# Reading a minibinder interface on a receiver domain

The target, a Shewanella response regulator receiver domain protein: MSNILIVDDDVDFSEALLDSLSMLLSHYQFISCGESTQVFDLIYSLPVSLVITDMVMPDVEGIEIITRLKQDCPNIPIIAMSGGGRVGGSNYLILADALGTDAIFDKPLSVLDMSRKIEELLGSS

The starting 80-residue binder: QSKLERIKAKFKRLVQSIDWKNPEKDLKKFENLEKEIEEAIEEAEEEDEELESTLEFARIHIRILRREIERNKAAAAANQ

Modelled complex:
């Protein structure tokens, strides 16, 4: 079973995203996690194939998660989510390049576009 | 290579090389980078959005590393 982790402390948003992605990508198991401190426990206990994380939770915990994951689990692709106004302006490309994130989506995001990116990153062409 | 490109490359290298076991050393490196970026912004005749963004991201990592140092201090105090 290939597990995709959604990390966002906004429970209503993360559950809505999980429901929509599950409908579009029914062959994957989506797991939501609202606690940044639980992310690595999940990764080490489950076969996690991809991580979707908000950069801000409530502060910069998403950026910390991305930094640590790229060092510890470099084979797990990471999709970052941005609220636009909490991490600064339009230059998330500088941060994404430095962190090595595989994609970044601004909120409000297109779930269809995200589902296509997930399939691309997991090798479904 | 321009000063902006050198700063961005240094930021990337520092982020990718953080040693979470010894955060004090990396904190100092990011603090030095913060100063370098601040000087570059002051020397620039025009605003440079990429320099400002890189400064913000360096400051974010300073905050992350300071928080890790505080966690380590709290853990040590709890064991005494």
């Amino acid at each position: 079973m290939s597990n995709i982790l959604i990390v966002d402390d906004d429970v209503d948003f993360s559950e809505a995203l999980l429901d929509s992605l599950s409908m579009l990508l029914s062959h994957y198991q989506f797991i939501s996690c609202g606690e940044s401190t639980q992310v690595f426990d999940l990764i080490y206990s489950l076969p996690v194939s991809l991580v979707i994380t908000d950069m801000v939770m409530p502060d910069v915990e998403g950026i910390e998660i991305i930094t640590r994951l790229k060092q510890d689990c470099p084979n797990i692709p990471i999709i970052a989510m941005s609220g636009g106004g909490r991490v600064g302006g339009s230059n998330y490309l500088i941060l994404a390049d430095a962190l090595g994130t595989d994609a970044i989506f601004d909120k409000p995001l297109s779930v269809l576009d995200m589902s296509r990116k997930i399939e691309e990153l997991l090798g479904s062409s | 290579q321009s000063k902006l490109e050198r700063i961005k490359a240094k930021f990337k290298r520092l982020v990718q090389s953080i040693d979470w076991k010894n955060p004090e050393k990396d904190l100092k490196k990011f603090e030095n980078l913060e100063k370098e970026i601040e000087e570059a912004i002051e020397e620039a005749e025009e605003e440079d959005e990429e320099l400002e963004s890189t400064l913000e991201f360096a400051r974010i990592h300073i905050r992350i590393l300071r928080r890790e140092i505080e966690r380590n201090k709290a853990a040590a105090a709890a064991n005494q």

The target's site combines a hydrophobic surface (Val60, Ile63, Ile94, Leu95, Ala98, Leu99) with a polar edge (Asp59, Glu61, Glu64, Thr67, Arg68, Gln71). The binder meets it with helix 1, the following loop and helix 3. All structures and binding effects here are computed, not measured.

Each trial alters the parent sequence, meaning the best design so far. Residues belong to the binder unless marked as the target's.

## The loop after helix 1

Problem 1. Are Trp20Phe and Lys21Glu likely to make the binder stickier?

Solution. No, predicted binding is about unchanged. Phe20 still packs against target Thr67 and Arg68 but lacks tryptophan's hydrogen bond to target Gln71, which therefore seems dispensable. Position 21 makes no lasting contact.

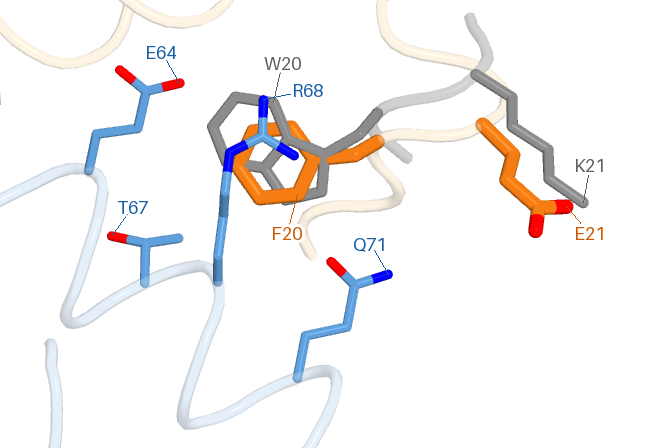
Trp20Phe and Lys21Glu near target Thr67, Arg68 and Gln71, with old side chains gray, new ones orange and target residues blue. Throughout, dashed lines are the polar contacts of just the one model drawn; the text goes by what most predictions agree on, which may be fewer bonds.

Problem 2. Do Trp20Phe, Glu31Gln, Glu47Pro and Arg67Gln leave affinity intact?

Solution. Yes, predicted affinity holds. Gln67 gives up arginine's salt bridges to target Glu61 and Glu64, so these appear inessential. Phe20 packs as before, and positions 31 and 47 stay clear of the target.

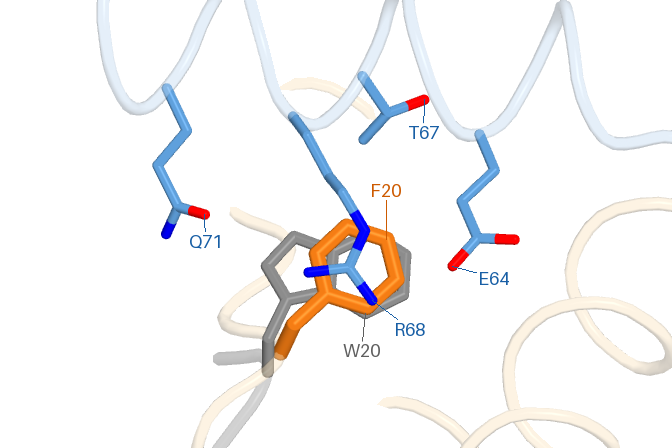
Trp20Phe beside target Thr67, Arg68 and Gln71.

Problem 3. Does binding get worse or better with Trp20Thr, Glu49Ala, Glu56Ser and Arg63Met?

Solution. Much worse, most likely, and the model finds no reliable pose. Threonine may be too small to cover target Thr67 and Arg68, while methionine cannot keep Arg63's salt bridge to target Asp59.

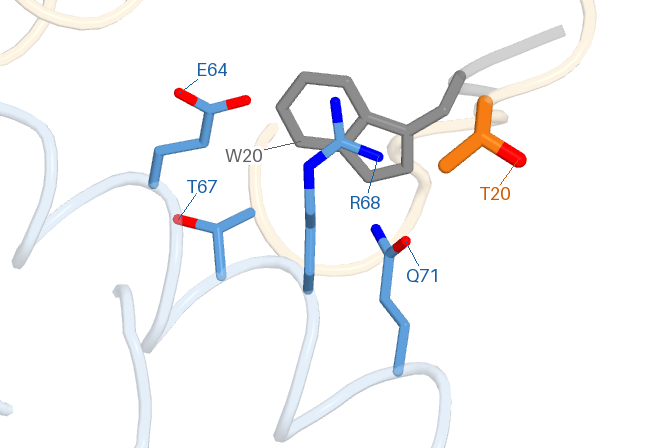
Trp20Thr, overlaid on the parent's pose, near target Thr67 and Arg68.

## Helix 3 and its neighbors

Problem 4. Does the binder bind better with Ile60Met and Arg63Tyr?

Solution. No, about the same in the model. Met60 keeps isoleucine's contacts with target Val60 and Ile63. Tyr63 trades the salt bridge for packing against target Val60, perhaps an even exchange.

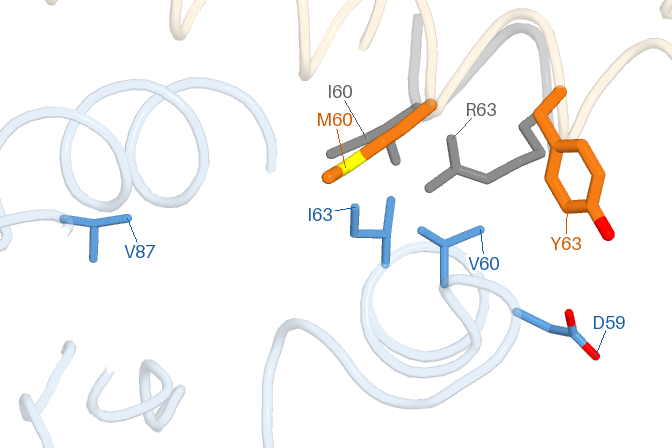
Ile60Met and Arg63Tyr by target Asp59, Val60 and Ile63.

Problem 5. Would the Ile18Leu, Phe57Tyr variant bind better or worse than the parent sequence?

Solution. Far worse, by prediction, with its placement uncertain. Phe57 lies against target Asn91, Ile94 and Leu95, where an added hydroxyl may be costly to bury. Leu18 could also disturb the loop's backbone hydrogen bond to target Gln71.

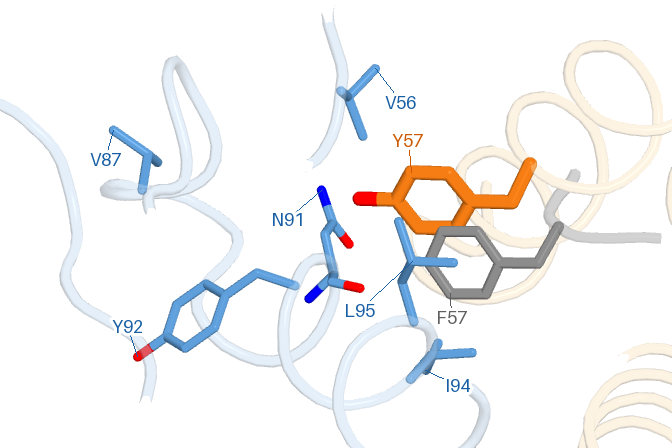
Phe57Tyr among target Asn91, Ile94 and Leu95.

Problem 6. Are Glu49Leu and His61Asn likely to make the binder stickier?

Solution. No, likely far less sticky, with no dependable pose. Glu49 only grazes target Ser90 and Asn91, and His61 target Ile63, Thr67, Leu95 and Leu99. Such light contacts explain little, though polar asparagine may suit that mostly hydrophobic pocket poorly.

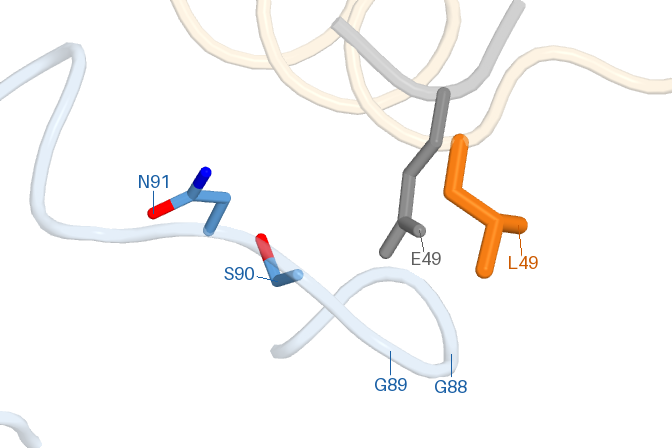
Glu49Leu near target Ser90 and Asn91.

Problem 7. Do Ile64Ala and Arg67Glu leave affinity intact?

Solution. No, predicted affinity collapses and the pose becomes uncertain. Alanine probably cannot fill Ile64's place against target Val60, Ile63 and Glu64. Glu67 would bring negative charge toward target Glu61 and Glu64, plausibly harsher than the neutral glutamine tolerated earlier.

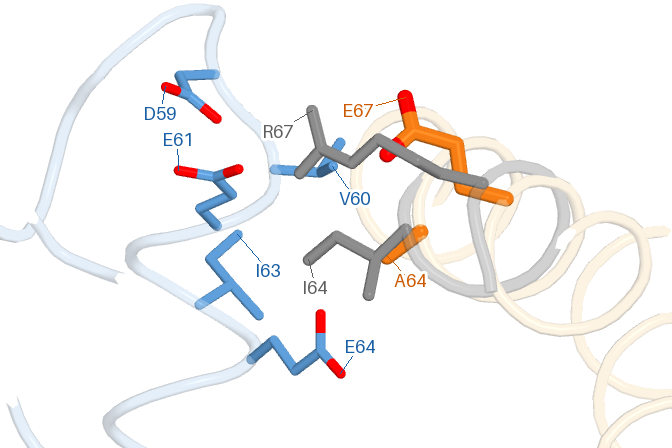
Ile64Ala and Arg67Glu facing target Val60, Glu61, Ile63 and Glu64.

Problem 8. Is binding worse or better with Glu50Gln, Glu56Asn, Phe57Met and Arg71Gln?

Solution. Much worse, most likely, and no convincing complex emerges. Flexible methionine may not reproduce Phe57's flat packing surface. However, Arg71's salt bridge to target Glu64 is also removed, and Glu50's contact with target Ile94 may change.

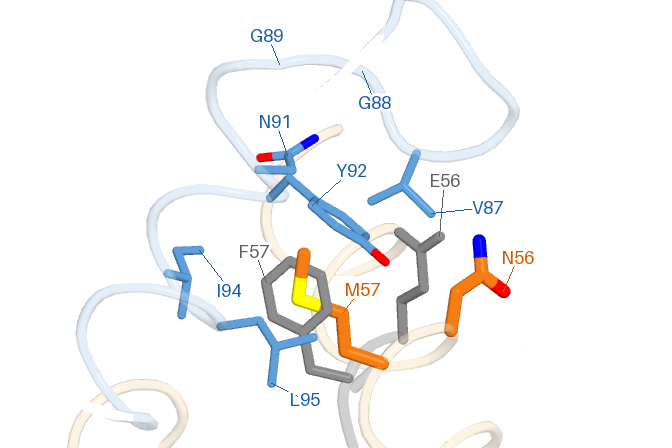
Phe57Met and Glu56Asn near target Val87, Asn91, Ile94 and Leu95.

Problem 9. Does the binder bind better with Glu56Arg, Phe57Gln, Ile60Tyr and Arg63Lys?

Solution. No, the model rates it far worse and cannot place it confidently. Gln57 would bring a polar amide to target Ile94 and Leu95, while Tyr60 may crowd target Val60 and Ile63.

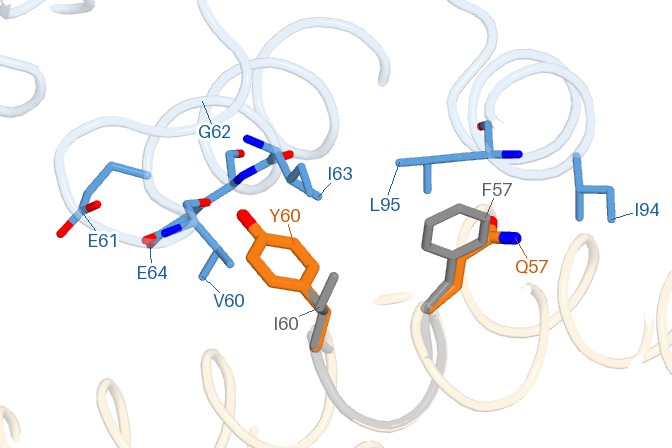
Phe57Gln and Ile60Tyr, overlaid on the parent's pose, near target Val60, Ile63, Ile94 and Leu95.

## Helix 1 and the polar edge

Problem 10. Would the Ser17Gly, Glu39Lys variant bind better or worse than the parent sequence?

Solution. Neither; the prediction is about the same. Position 17 only brushes target Gln71 with either residue, and position 39, on helix 2, has no steady partner.

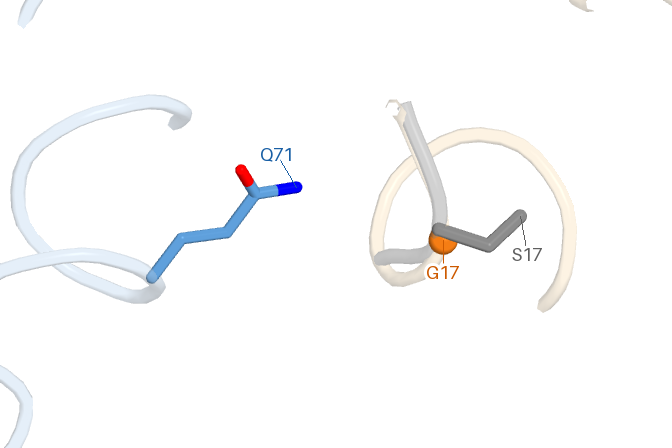
Ser17Gly beside target Gln71.

Problem 11. Are Ile18Thr, Glu56His, His61Asn and Glu68Phe likely to make the binder stickier?

Solution. No, likely much less sticky, without a trustworthy pose. Phe68 cannot keep glutamate's salt bridge to target Arg68. Yet His61Asn and a change at Ile18 each appear in earlier losses, so the cause remains open.

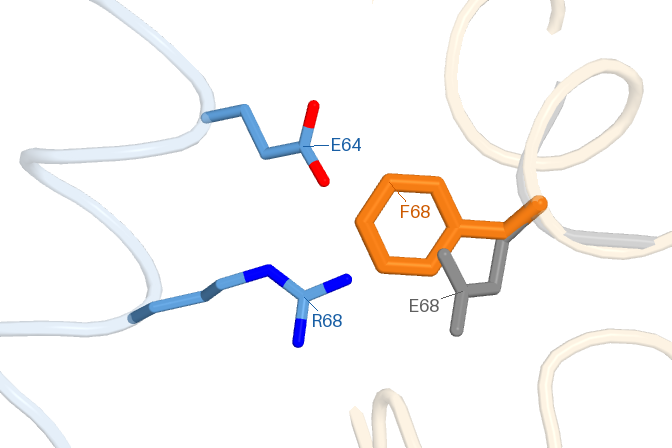
Glu68Phe, overlaid on the parent's pose, by target Glu64 and Arg68.

Problem 12. Do Lys12Phe, Gln16Tyr, Ile18Tyr and Ser53Tyr leave affinity intact?

Solution. No, predicted affinity drops steeply, leaving no settled pose. Lys12's salt bridge to target Asp97 is removed. Bulky rings may also disrupt hydrogen bonds from Ser53 to target Asn91 and from positions 16 and 18 to target Gln71.

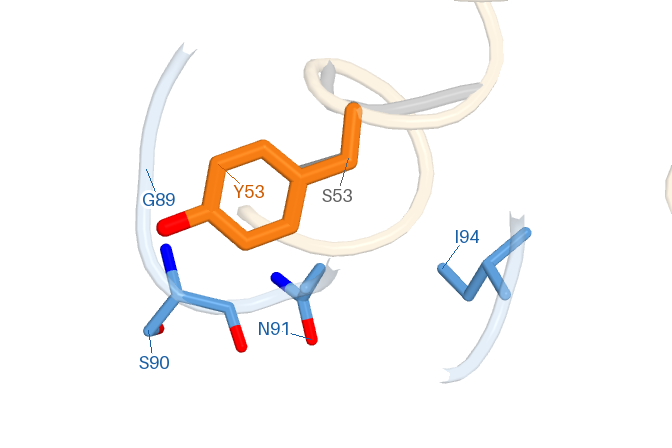
Ser53Tyr, overlaid on the parent's pose, near target Asn91 and Ile94.

Problem 13. Does binding get worse or better with Lys12Met, Gln16Leu, Glu49Lys and Arg67Met?

Solution. Far worse, most likely, with the arrangement unresolved. The methionines cannot form salt bridges to target Asp97, Glu61 or Glu64. Since Arg67's bridges were expendable earlier, losing Lys12 may matter more.

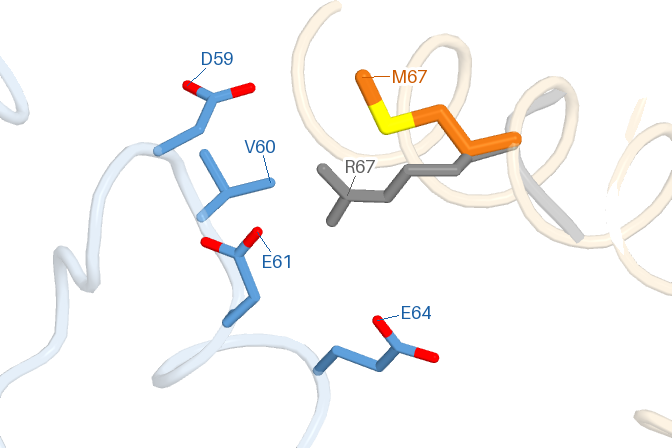
Arg67Met, overlaid on the parent's pose, near target Glu61 and Glu64.

## The central pocket and its rim

Problem 14. Does the binder bind better with His61Phe and Ala77Leu?

Solution. Yes, predicted binding is better. Where histidine made only glancing contact, Phe61 packs against target Ile63 and Thr67, and Gln16 gains a hydrogen bond to the backbone of target Ala98. Leu77 has no steady contact, so a nonpolar ring filling the pocket is the likelier cause. Both replacements enter the parent sequence.

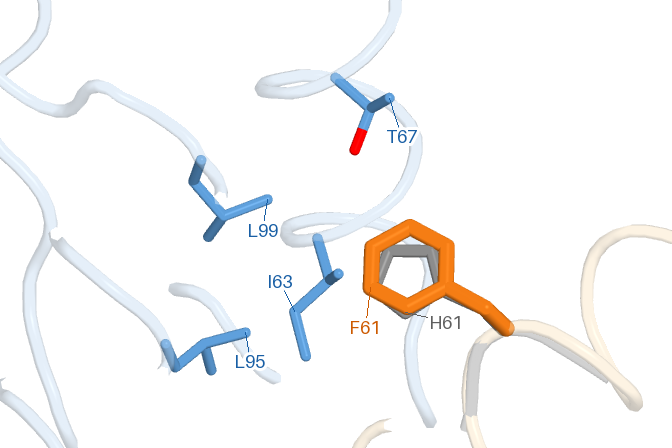
His61Phe among target Ile63, Thr67, Leu95 and Leu99.

Problem 15. Would the Trp20Phe, Lys21Glu, Glu50Asp, Glu68Gln variant bind better or worse than the parent sequence?

Solution. Better, by prediction. Gln68 swaps a salt bridge with target Arg68 for a hydrogen bond and no longer holds a negative charge near target Glu64. Asp50 still contacts target Ile94, while Phe57 now reaches target Tyr92 and Phe61 target Leu95. The first two replacements were neutral earlier, so relieved repulsion is a plausible explanation, though not an isolated one. All four are carried forward.

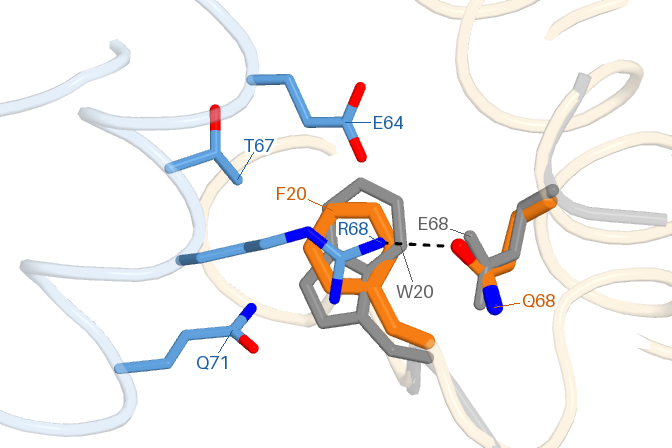
Trp20Phe and Glu68Gln by target Glu64, Thr67 and Arg68.

Problem 16. Are Phe11Val, Asp50Glu, Ile60Phe and Arg71Met likely to make the binder stickier?

Solution. No, likely far less sticky, and the pose is unreliable. Valine would shrink Phe11's cover of target Ile94, Leu95 and Ala98, and Met71 cannot pair with target Glu64. Phe60, like tyrosine before it, may be too bulky.

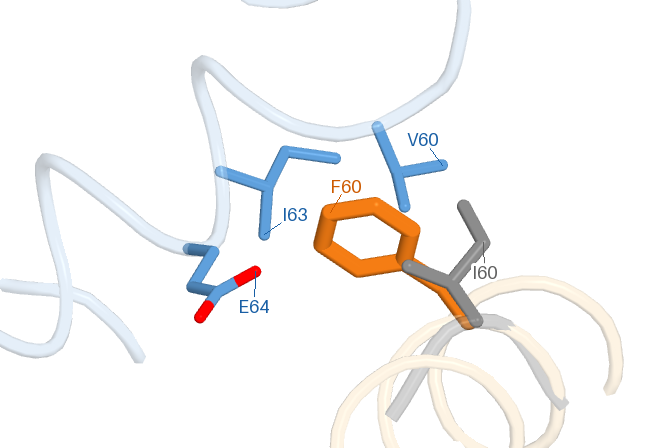
Ile60Phe, overlaid on the parent's pose, against target Val60 and Ile63.

Problem 17. Do Phe61Leu and Ile64Phe leave affinity intact?

Solution. No, predicted affinity falls sharply. Leu61 keeps target Leu95 but loses target Ile63 and Thr67, while Phe64 extends to target Thr67. The binder shifts, and Phe11 leaves target Leu95 and Ala98. Moving the ring one helical turn apparently spoils the fit.

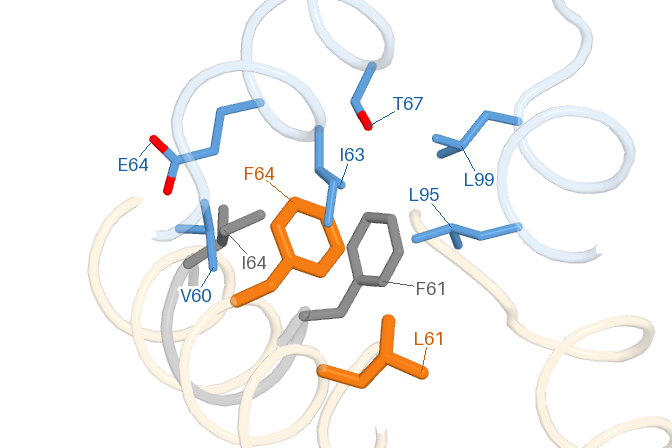
Phe61Leu and Ile64Phe near target Ile63, Thr67 and Leu95.

Problem 18. Is binding worse or better with Lys12Met, Phe20Leu, Glu49Asp and Ile64Val?

Solution. Worse, most likely. Met12 loses the salt bridge to target Asp97 and the packing against target Ala98, and Phe11 slips off target Leu95. Leu20 and Val64 retain their partners, though smaller side chains may pack less snugly.

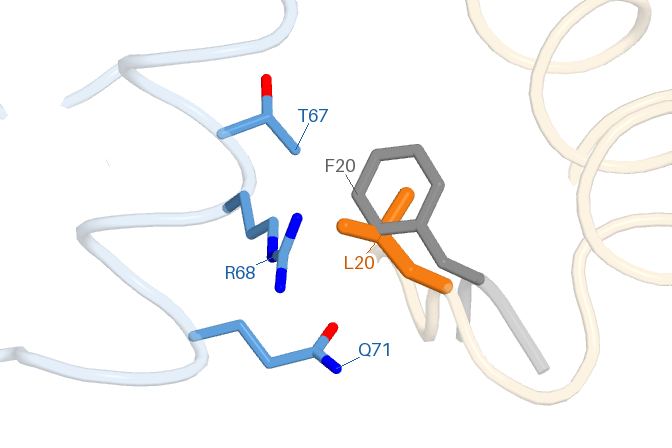
Phe20Leu beside target Thr67, Arg68 and Gln71.

Problem 19. Does the binder bind better with Asp50Pro and Arg67Lys?

Solution. No, worse in the model. Pro50 largely lets go of target Ile94 and may distort helix 3. Lys67 exchanges target Glu61 for salt bridges to target Asp59 and Glu64, making proline the likelier cause.

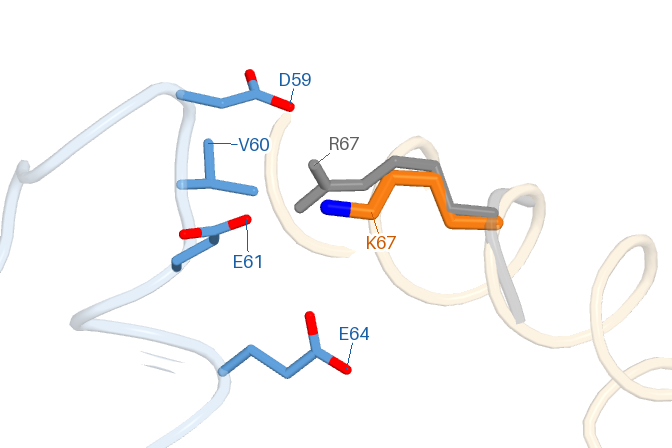
Arg67Lys among target Asp59, Glu61 and Glu64.

## What the target wants

The best design comes from trial 15. It carries Trp20Phe, Lys21Glu, Glu50Asp, His61Phe, Glu68Gln and Ala77Leu, and is predicted to bind far better than the start.

Its sequence: QSKLERIKAKFKRLVQSIDFENPEKDLKKFENLEKEIEEAIEEAEEEDEDLESTLEFARIFIRILRRQIERNKAAALANQ

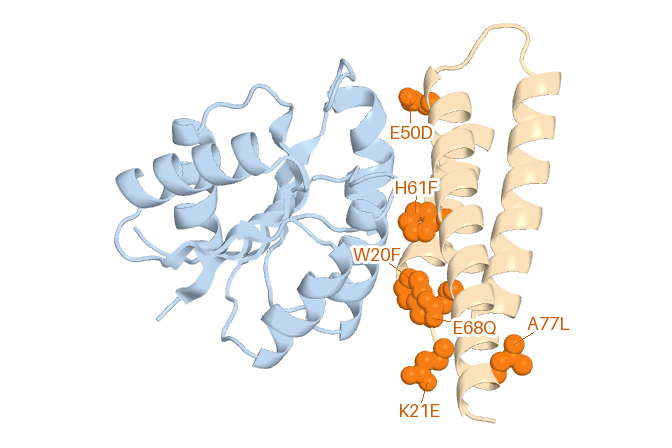
The final complex, with the target pale blue, the binder pale orange and changed side chains as orange spheres.

The predictions favor a closely fitted hydrophobic center: Phe11 and Phe57 against target Ile94 and Leu95, Phe61 against target Ile63, Thr67 and Leu95, and medium-sized nonpolar side chains at 60 and 64, with isoleucine preferred at 64. An aromatic residue at 20 suits target Thr67 and Arg68, with Ile18 retained nearby.

At the rim, they favor Lys12 facing target Asp97, Arg71 facing target Glu64, and neutral Gln68 between opposite target charges. Arg63 and Arg67 pair with target acids but each tolerates an uncharged substitute. The predictions discourage polar groups at 57 and 61, rings at 60 and 64, acid at 67 and proline at 50, although each of these appears only alongside other replacements.